# Shaping a minibinder against a DUF1307 protein

The target is a DUF1307 domain-containing protein from Enterobacteriaceae, possibly just one domain of it. The site combines hydrophobic side chains from strands and helices with neighbouring loops.

Target sequence: MRKLRPTLTLITLCLAGSLFGCDNKDTPKEPQTYVQSIAASNTPEEKATFFNAVNGVEVKVTYYYKGDVVLRQDVDNKMTYTSAGVSNKEEAQRRFEQISNAYKNTTGVTETINYQDDYVTENITVDYTKANISELCKLPGTSLTDCNAQYLSMLLSEKMVLKQGFKKQ

The starting binder has 76 residues and meets the site mainly through its N-terminal loop and first helix.

Starting sequence: MTFFFFNYFIMSAIVILAIITNMLRRVRKMLEEGEDKEEIREILEEIEYLLKKLPDEFDDLRKEYEELREKFKKLD

A model of the two together, with the target as the first chain:
Amino acid sequence: MRKLRPTLTLITLCLAGSLFGCDNKDTPKEPQTYVQSIAASNTPEEKATFFNAVNGVEVKVTYYYKGDVVLRQDVDNKMTYTSAGVSNKEEAQRRFEQISNAYKNTTGVTETINYQDDYVTENITVDYTKANISELCKLPGTSLTDCNAQYLSMLLSEKMVLKQGFKKQ
Amino acid sequence: MTFFFFNYFIMSAIVILAIITNMLRRVRKMLEEGEDKEEIREILEEIEYLLKKLPDEFDDLRKEYEELREKFKKLD
């Protein structure tokens, strides 16, 4: 039984990000086509950065967006090998490579892992003008609420990261 | 608490893996030292939730979770 923070369903009811721009009904299209049109628009591009650090794991998420449409997401992670549950750099390399391959083979996604003596950093970039949200949902560690969405909502994204304890920078 | 819902918008299974591994290590130590039973239960529930977000190739984490859960049940 899960009794921790039962109000997460409230965020799911906010469908504005999923239903924004209903101009494209009944037409099959590449998911990135709508995002590309927004990226080309005259809407000013904005940036928001959120940071969280717990138990030797640091996570920074940066969104670049126009209106409610996220164009790019950067995730910058840093963790000690101890916090990651591995003994050393060599064990980390063996264990994390399985995960890294899925990210590196996904269109619109780049991932770089840098192994230092006592810690590892990871940088992930998602370019939503190239990425397919339904394919992103297949990546390990990704939990998008609507895998059929045409775009990632900035409003919903901010609400969710703040609920997870991130602080806006 | 801080990482309970972390995987909804983070595209990094490595971070989730690290969180789960750290929590499993913590639970094992708490069981060995006879720490508060309610706190152990809460951490085990969080681990279970996060494990559902990982693909099946992380069976070793799931097996460790089940081992610790069985040890916890024996405290009752």

All structures and binding effects here are inferred by computation, not observed. Each round mutates the baseline, the best design so far. Mutated residues belong to the binder, and the partners they touch belong to the target.

## Round 1: F3Y and E48D

Problem: Loop residue Phe3 rests on Val54, while Glu48 in helix 2 has no steady partner. Say we engineer in F3Y and E48D. Is the prediction gain, loss or no real change in binding?

Solution: No real change. The pose shifts, but Tyr3 keeps Val54, probably because the ring survives. Asp48 remains unengaged.

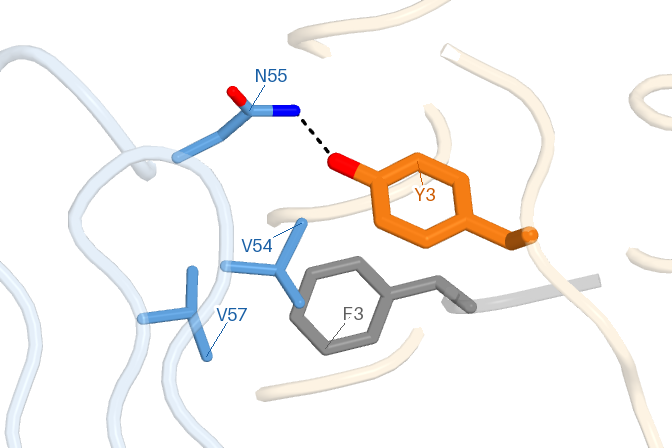
F3Y near Val54, Asn55 and Val57, with the old side chain gray, the new one orange and target residues blue. Dashes in these pictures mark polar contacts in a single prediction; the text goes by what most predictions agree on, which may be fewer bonds.

## Round 2: F3P and Y8F

Problem: In the loop, Phe3 touches Val54, and Tyr8 touches Ser143 and Met160. Is the F3P, Y8F variant predicted to bind worse than the baseline?

Solution: No, they're comparable. In a shifted pose, Pro3 has no steady partner and Phe8 meets Met160 and Val161. Neither the ring at 3 nor the hydroxyl at 8 seems essential.

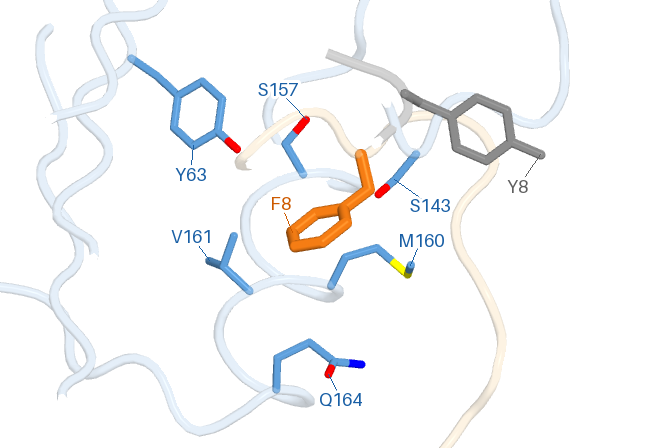
Y8F near Ser143, Met160 and Val161, with the old binder laid onto the new pose.

## Round 3: F5H and I14M

Problem: Loop residue Phe5 lies against Gln164 and hydrogen-bonds to it through its backbone. Ile14 in helix 1 contacts Met79, Phe96 and Ile99. How does F5H with I14M stack up on predicted binding?

Solution: Roughly level. The pose moves, and His5 only grazes the target. Met14 keeps Met79 and Phe96 and trades Ile99 for Val120 and Glu122, plausibly an adequate hydrophobic substitute.

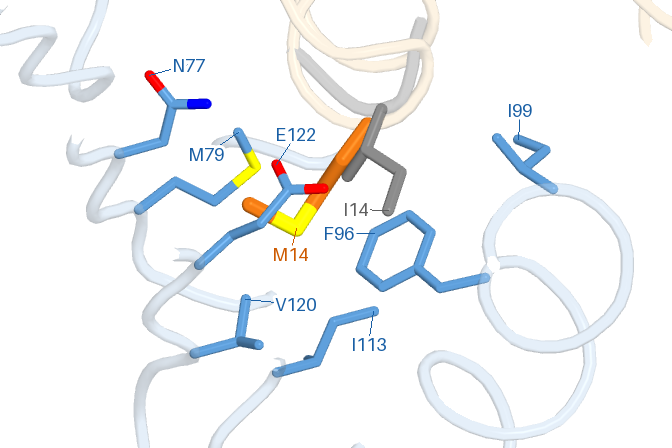
I14M among Met79, Phe96, Ile99, Val120 and Glu122.

## Round 4: N7M

Problem: Loop residue Asn7 only brushes Ser143. If you try N7M, what would you expect for binding?

Solution: Essentially no predicted change. The binder shifts, and Met7 merely skims Ser143 and Gln164, apparently burying little of its hydrophobic surface.

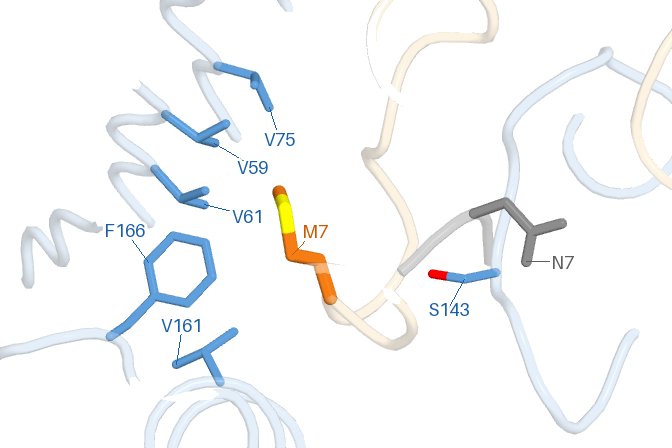
N7M near Val59, Ser143 and Phe166, with the old binder laid onto the new pose.

## Round 5: F9V and E45F

Problem: The loop backbone at Phe9 hydrogen-bonds to Gln73, while Glu45 in helix 2 has no lasting partner. Say we introduce F9V and E45F. Predicted gain, loss or no real change?

Solution: No real change. In the altered pose, Val9 makes only glancing contacts and Phe45 finds nothing steady. The Gln73 bond seems dispensable.

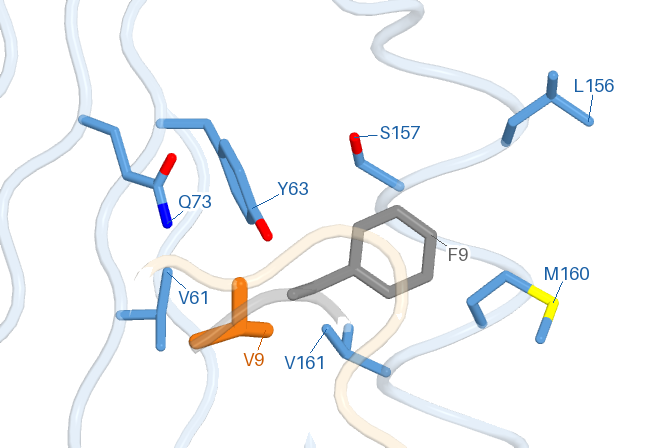
F9V near Tyr63, Gln73 and Val161.

## Round 6: E45H and Y49E

Problem: Neither Glu45 nor Tyr49 in helix 2 steadily touches the target. Is the E45H, Y49E variant predicted to bind worse?

Solution: No, they're comparable. The pose shifts, but neither replacement engages, which may be why rearranging the charges matters little.

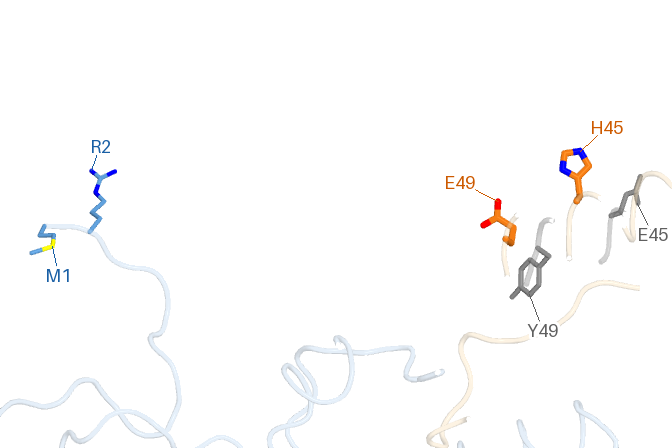
E45H and Y49E with the target's Met1 and Arg2.

## Round 7: Y49F and K71E

Problem: Tyr49 in helix 2 and Lys71 in helix 3 both lack stable partners. How does Y49F with K71E compare on predicted binding?

Solution: Roughly level. Both positions stay out of the interface as the pose moves, probably explaining why even a charge reversal goes unnoticed.

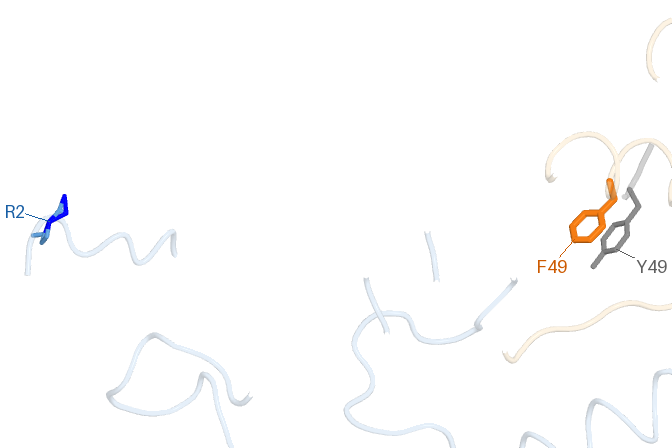
Y49F with the target's Arg2.

## Round 8: F9L

Problem: Phe9 offers its loop backbone to Gln73. What would you anticipate for binding from F9L?

Solution: Essentially no predicted change. Leu9 settles against Thr142 in a new pose. The binder's Ser12 gains a hydrogen bond to Asn77 while its Ala13 loses Tyr103 and Pro140, so gains and losses may cancel.

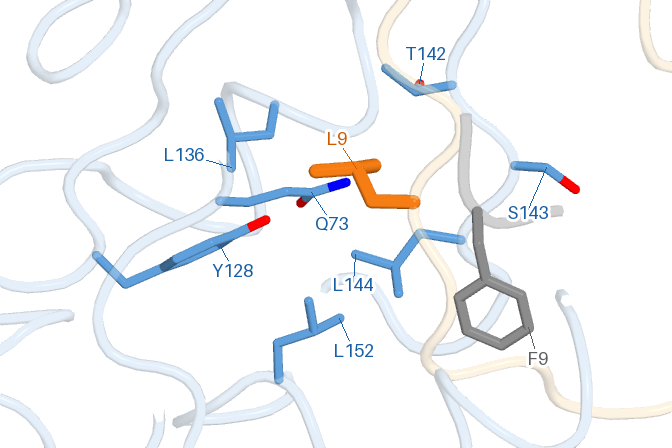
F9L near Gln73, Thr142 and Ser143.

## Round 9: F9L and I14V

Problem: Phe9 bonds to Gln73, and helical Ile14 sits against Met79, Phe96 and Ile99. Say we combine F9L and I14V. Predicted gain, loss or no real change?

Solution: No real change, so the starting design remains the baseline. After a pose shift, Leu9 touches Val161 and pairs backbones with Ser143. Val14 meets Met79, Phe96 and Glu122, and its branched side chain may still provide enough bulk.

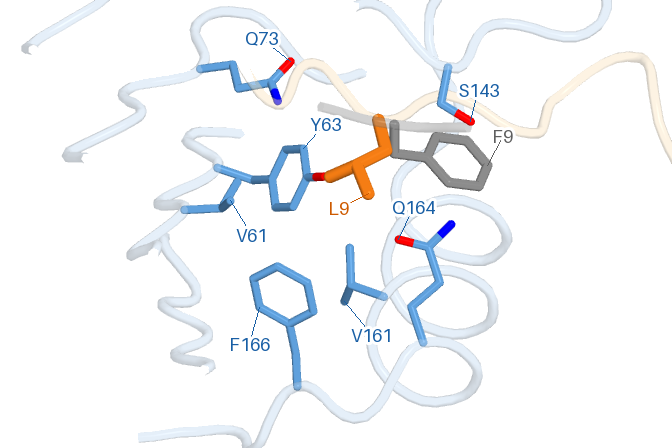
F9L near Gln73, Ser143 and Val161.

## Round 10: T2W and I10F

Problem: In the loop, Thr2 grazes Gln164, and Ile10 contacts Val61 and Phe166. Is the T2W, I10F variant predicted to bind worse?

Solution: No, it's better, and becomes the baseline. The pose shifts, and Phe10 nestles among Tyr103, Ile124, Val126, Leu139 and Thr142, its backbone bonding to Gln73. Trp2 has no steady partner in this model. A ring filling a largely hydrophobic pocket is a plausible cause, but neither mutation is tested alone.

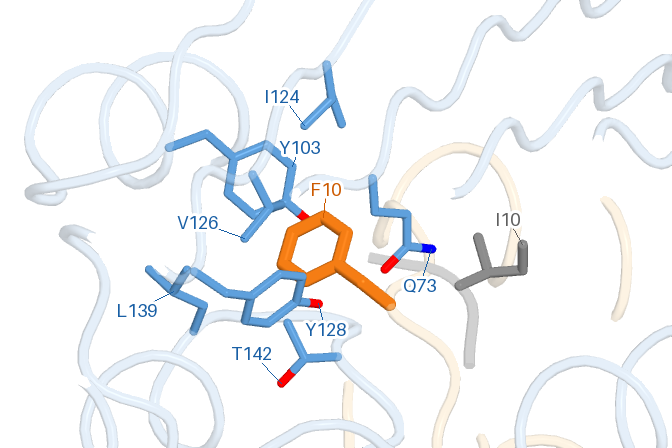
I10F among Tyr103, Ile124, Val126, Leu139 and Thr142.

## Round 11: Y8D

Problem: Loop residue Tyr8 now leans on Leu152 and Leu156, its backbone bonding to Ser157. How does Y8D stack up on predicted binding?

Solution: Ahead, and it is carried forward. Asp8 hydrogen-bonds to both the side chain and backbone of Thr145, pairs backbones with Ser143, and keeps Leu156 and Ser157. A short carboxylate likely suits this loop's hydrogen-bond donors better than an aromatic ring does.

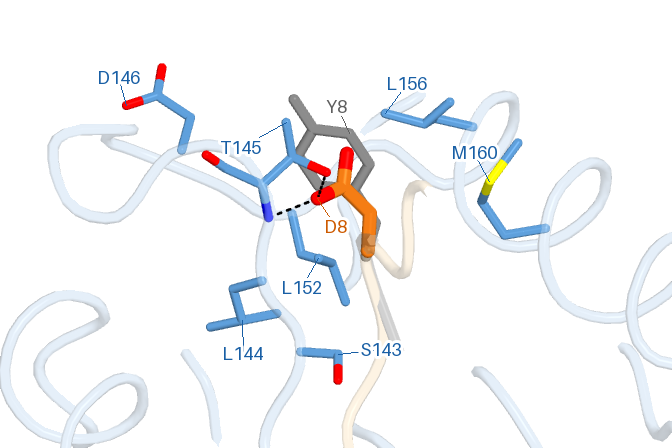
Y8D beside Ser143, Thr145 and Leu156.

## Round 12: T21S and R25M

Problem: In helix 1, Thr21 touches Ala84, and Arg25 lies along Thr82, hydrogen-bonding to its backbone. What would you anticipate from T21S with R25M?

Solution: A decline in predicted binding. Ser21 only skims the target, and Met25 has no steady partner. Losing threonine's methyl group, arginine's hydrogen bond or both may loosen the helix.

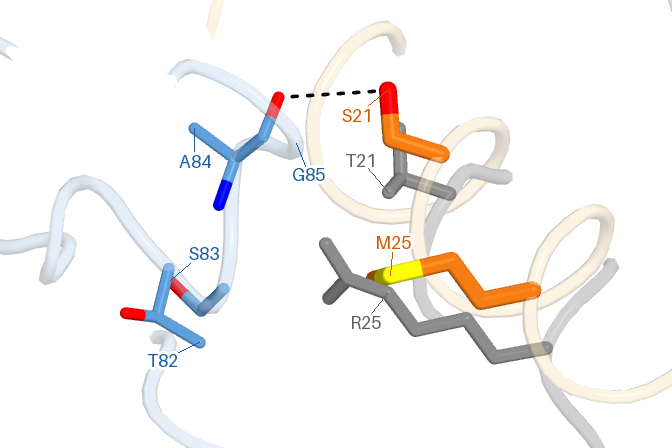
T21S and R25M near Thr82, Ser83, Ala84 and Gly85.

## Round 13: M11V and A13G

Problem: Loop residue Met11 reaches Phe166. Ala13 in helix 1 touches Ile99 and Pro140, its backbone bonding to Tyr103. Say we make M11V and A13G. Predicted gain, loss or no real change?

Solution: Loss. Val11 falls short of Phe166. Gly13 keeps the Tyr103 bond and pairs backbones with Pro140, but has no side chain to pack. Reduced hydrophobic contact at either position could be responsible.

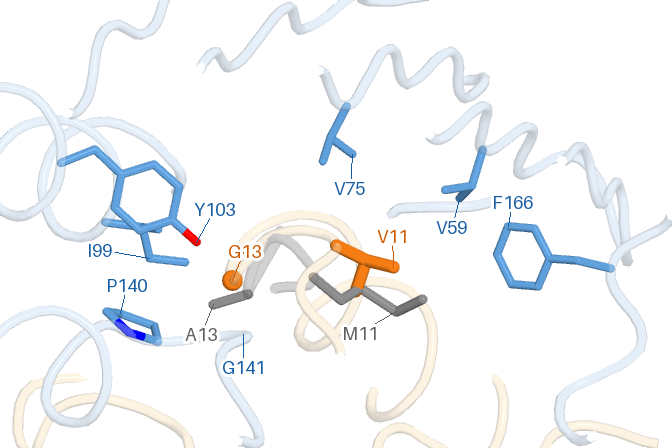
M11V and A13G near Ile99, Tyr103, Pro140 and Phe166.

## Round 14: N7M and E57N

Problem: Asn7 now touches Ser143 and hydrogen-bonds to Gln164, while Glu57, in a later loop, brushes Gln98. Is the N7M, E57N variant predicted to bind worse?

Solution: No, it's better, and becomes the baseline. Met7 stretches across Met160, Lys163 and Gln164, its backbone bonding to Ser143, and Asn57 hydrogen-bonds to Gln98. N7M alone was neutral in round 4, so the gain may come from Asn57, from a rearranged loop that lets methionine pack, or from both.

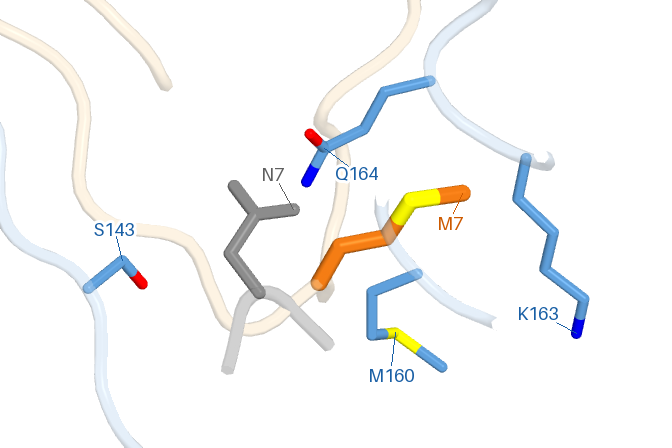
N7M beside Ser143, Met160, Lys163 and Gln164.

## Round 15: A13G and I14A

Problem: In helix 1, Ala13 contacts Ile99, Pro140 and Tyr103, and Ile14 contacts Met79, Phe96 and Ile99. How does A13G with I14A compare on predicted binding?

Solution: Far behind. Gly13 retains only its backbone bond to Tyr103, and Ala14 only Met79 and Phe96. Trimming both probably leaves the hydrophobic patch underfilled, and glycine may also destabilize the helix.

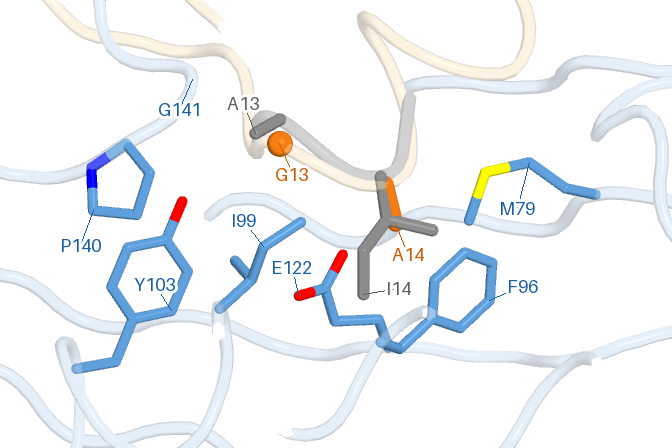
A13G and I14A near Met79, Phe96, Ile99 and Pro140.

## Round 16: M11V and T21V

Problem: Met11 touches Phe166 and pairs backbones with Gly141, while helical Thr21 now only skims Thr82 through Gly85. What would you anticipate from M11V with T21V?

Solution: A decline in predicted binding. Val21 meets Gly85, and Val11 keeps the backbone bond but again misses Phe166. Both M11V variants fare worse, suggesting that length matters here, though each carries another mutation.

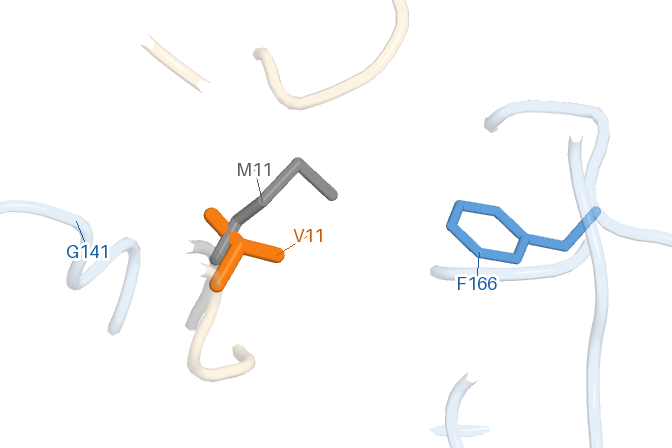
M11V with Gly141 and Phe166.

## Round 17: I14A

Problem: Ile14 extends from helix 1 to Met79, Phe96 and Ile99. Say we make I14A alone. Predicted gain, loss or no real change?

Solution: A large loss, attributable to this mutation. Ala14 keeps Met79 and Phe96 but not Ile99. Methionine and valine also gave up Ile99 without penalty, albeit in double mutants of the starting design, so too little hydrophobic bulk is a likelier reason than that particular contact.

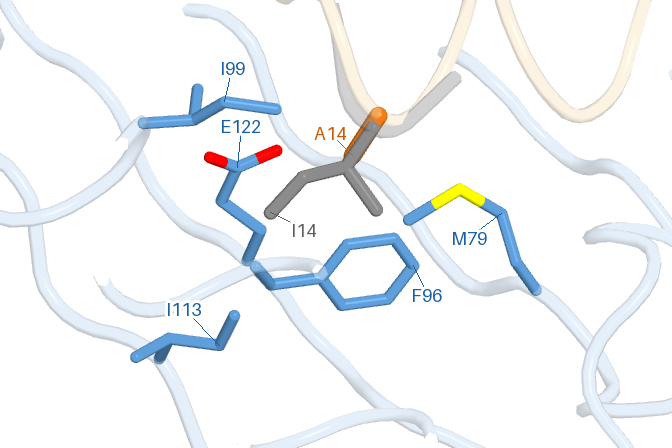
I14A among Met79, Phe96 and Ile99.

## Round 18: I14A and L17N

Problem: Ile14 contacts Met79, Phe96 and Ile99, and Leu17, a helical turn away, also covers Phe96. Is the I14A, L17N variant predicted to bind worse?

Solution: Yes, far worse. Ala14 again loses Ile99, while Asn17 trades Phe96 for hydrogen bonds to Arg95 and the Ala84 backbone. These do not rescue the design. I14A alone already causes a large drop, so the effect of L17N is unclear.

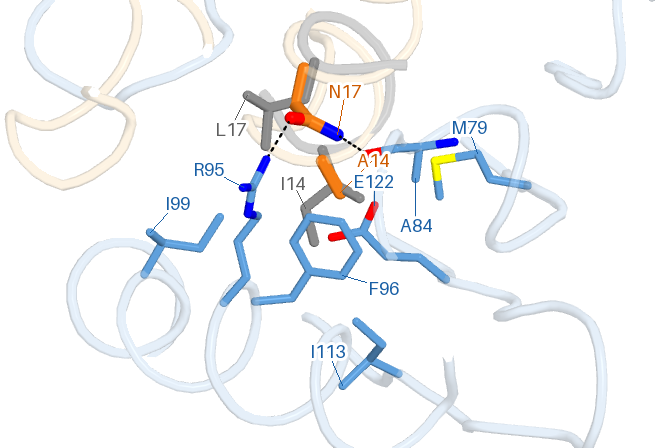
I14A and L17N near Met79, Ala84, Arg95, Phe96 and Ile99.

## The final design

The best design is that of round 14, carrying T2W, N7M, Y8D, I10F and E57N. It is predicted to bind far better than the start, with a confidently modelled interface.

Final sequence: MWFFFFMDFFMSAIVILAIITNMLRRVRKMLEEGEDKEEIREILEEIEYLLKKLPDNFDDLRKEYEELREKFKKLD

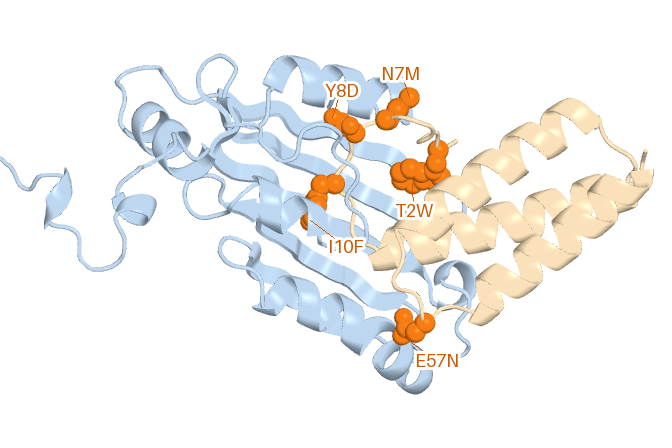
The final complex, with the target pale blue, the binder pale orange and side chains that differ from the start as orange spheres.

## What this target wants

The predictions favor a hydrophobic face on helix 1. Binder position 14 needs a substantial nonpolar side chain against the target's Met79, Phe96 and Ile99, flanked in the best design by the binder's Ala13 and Leu17.

In the binder's N-terminal loop, they favor aspartate at 8, hydrogen-bonding to the target's Thr145. With support only from paired mutations, they also favor phenylalanine at 10 in the pocket formed by the target's Tyr103, Ile124 and Val126, and methionines at 7 and 11 reaching its Met160 and Phe166, respectively. The binder's Trp2 ends up against the target's Val54, Val57, Val59 and Phe166.

Around the rim, the favored design holds polar links from binder Arg25 to target Thr82, binder Asn57 to target Gln98, and binder Asp60 to target Arg95.

Above all, the predictions argue against alanine at binder position 14. More tentatively, they disfavor valine at 11, glycine at 13, and T21S combined with R25M. Changing binder residues that lack a steady partner, as at 45, 48 and 71 on the starting design, brings no predicted benefit.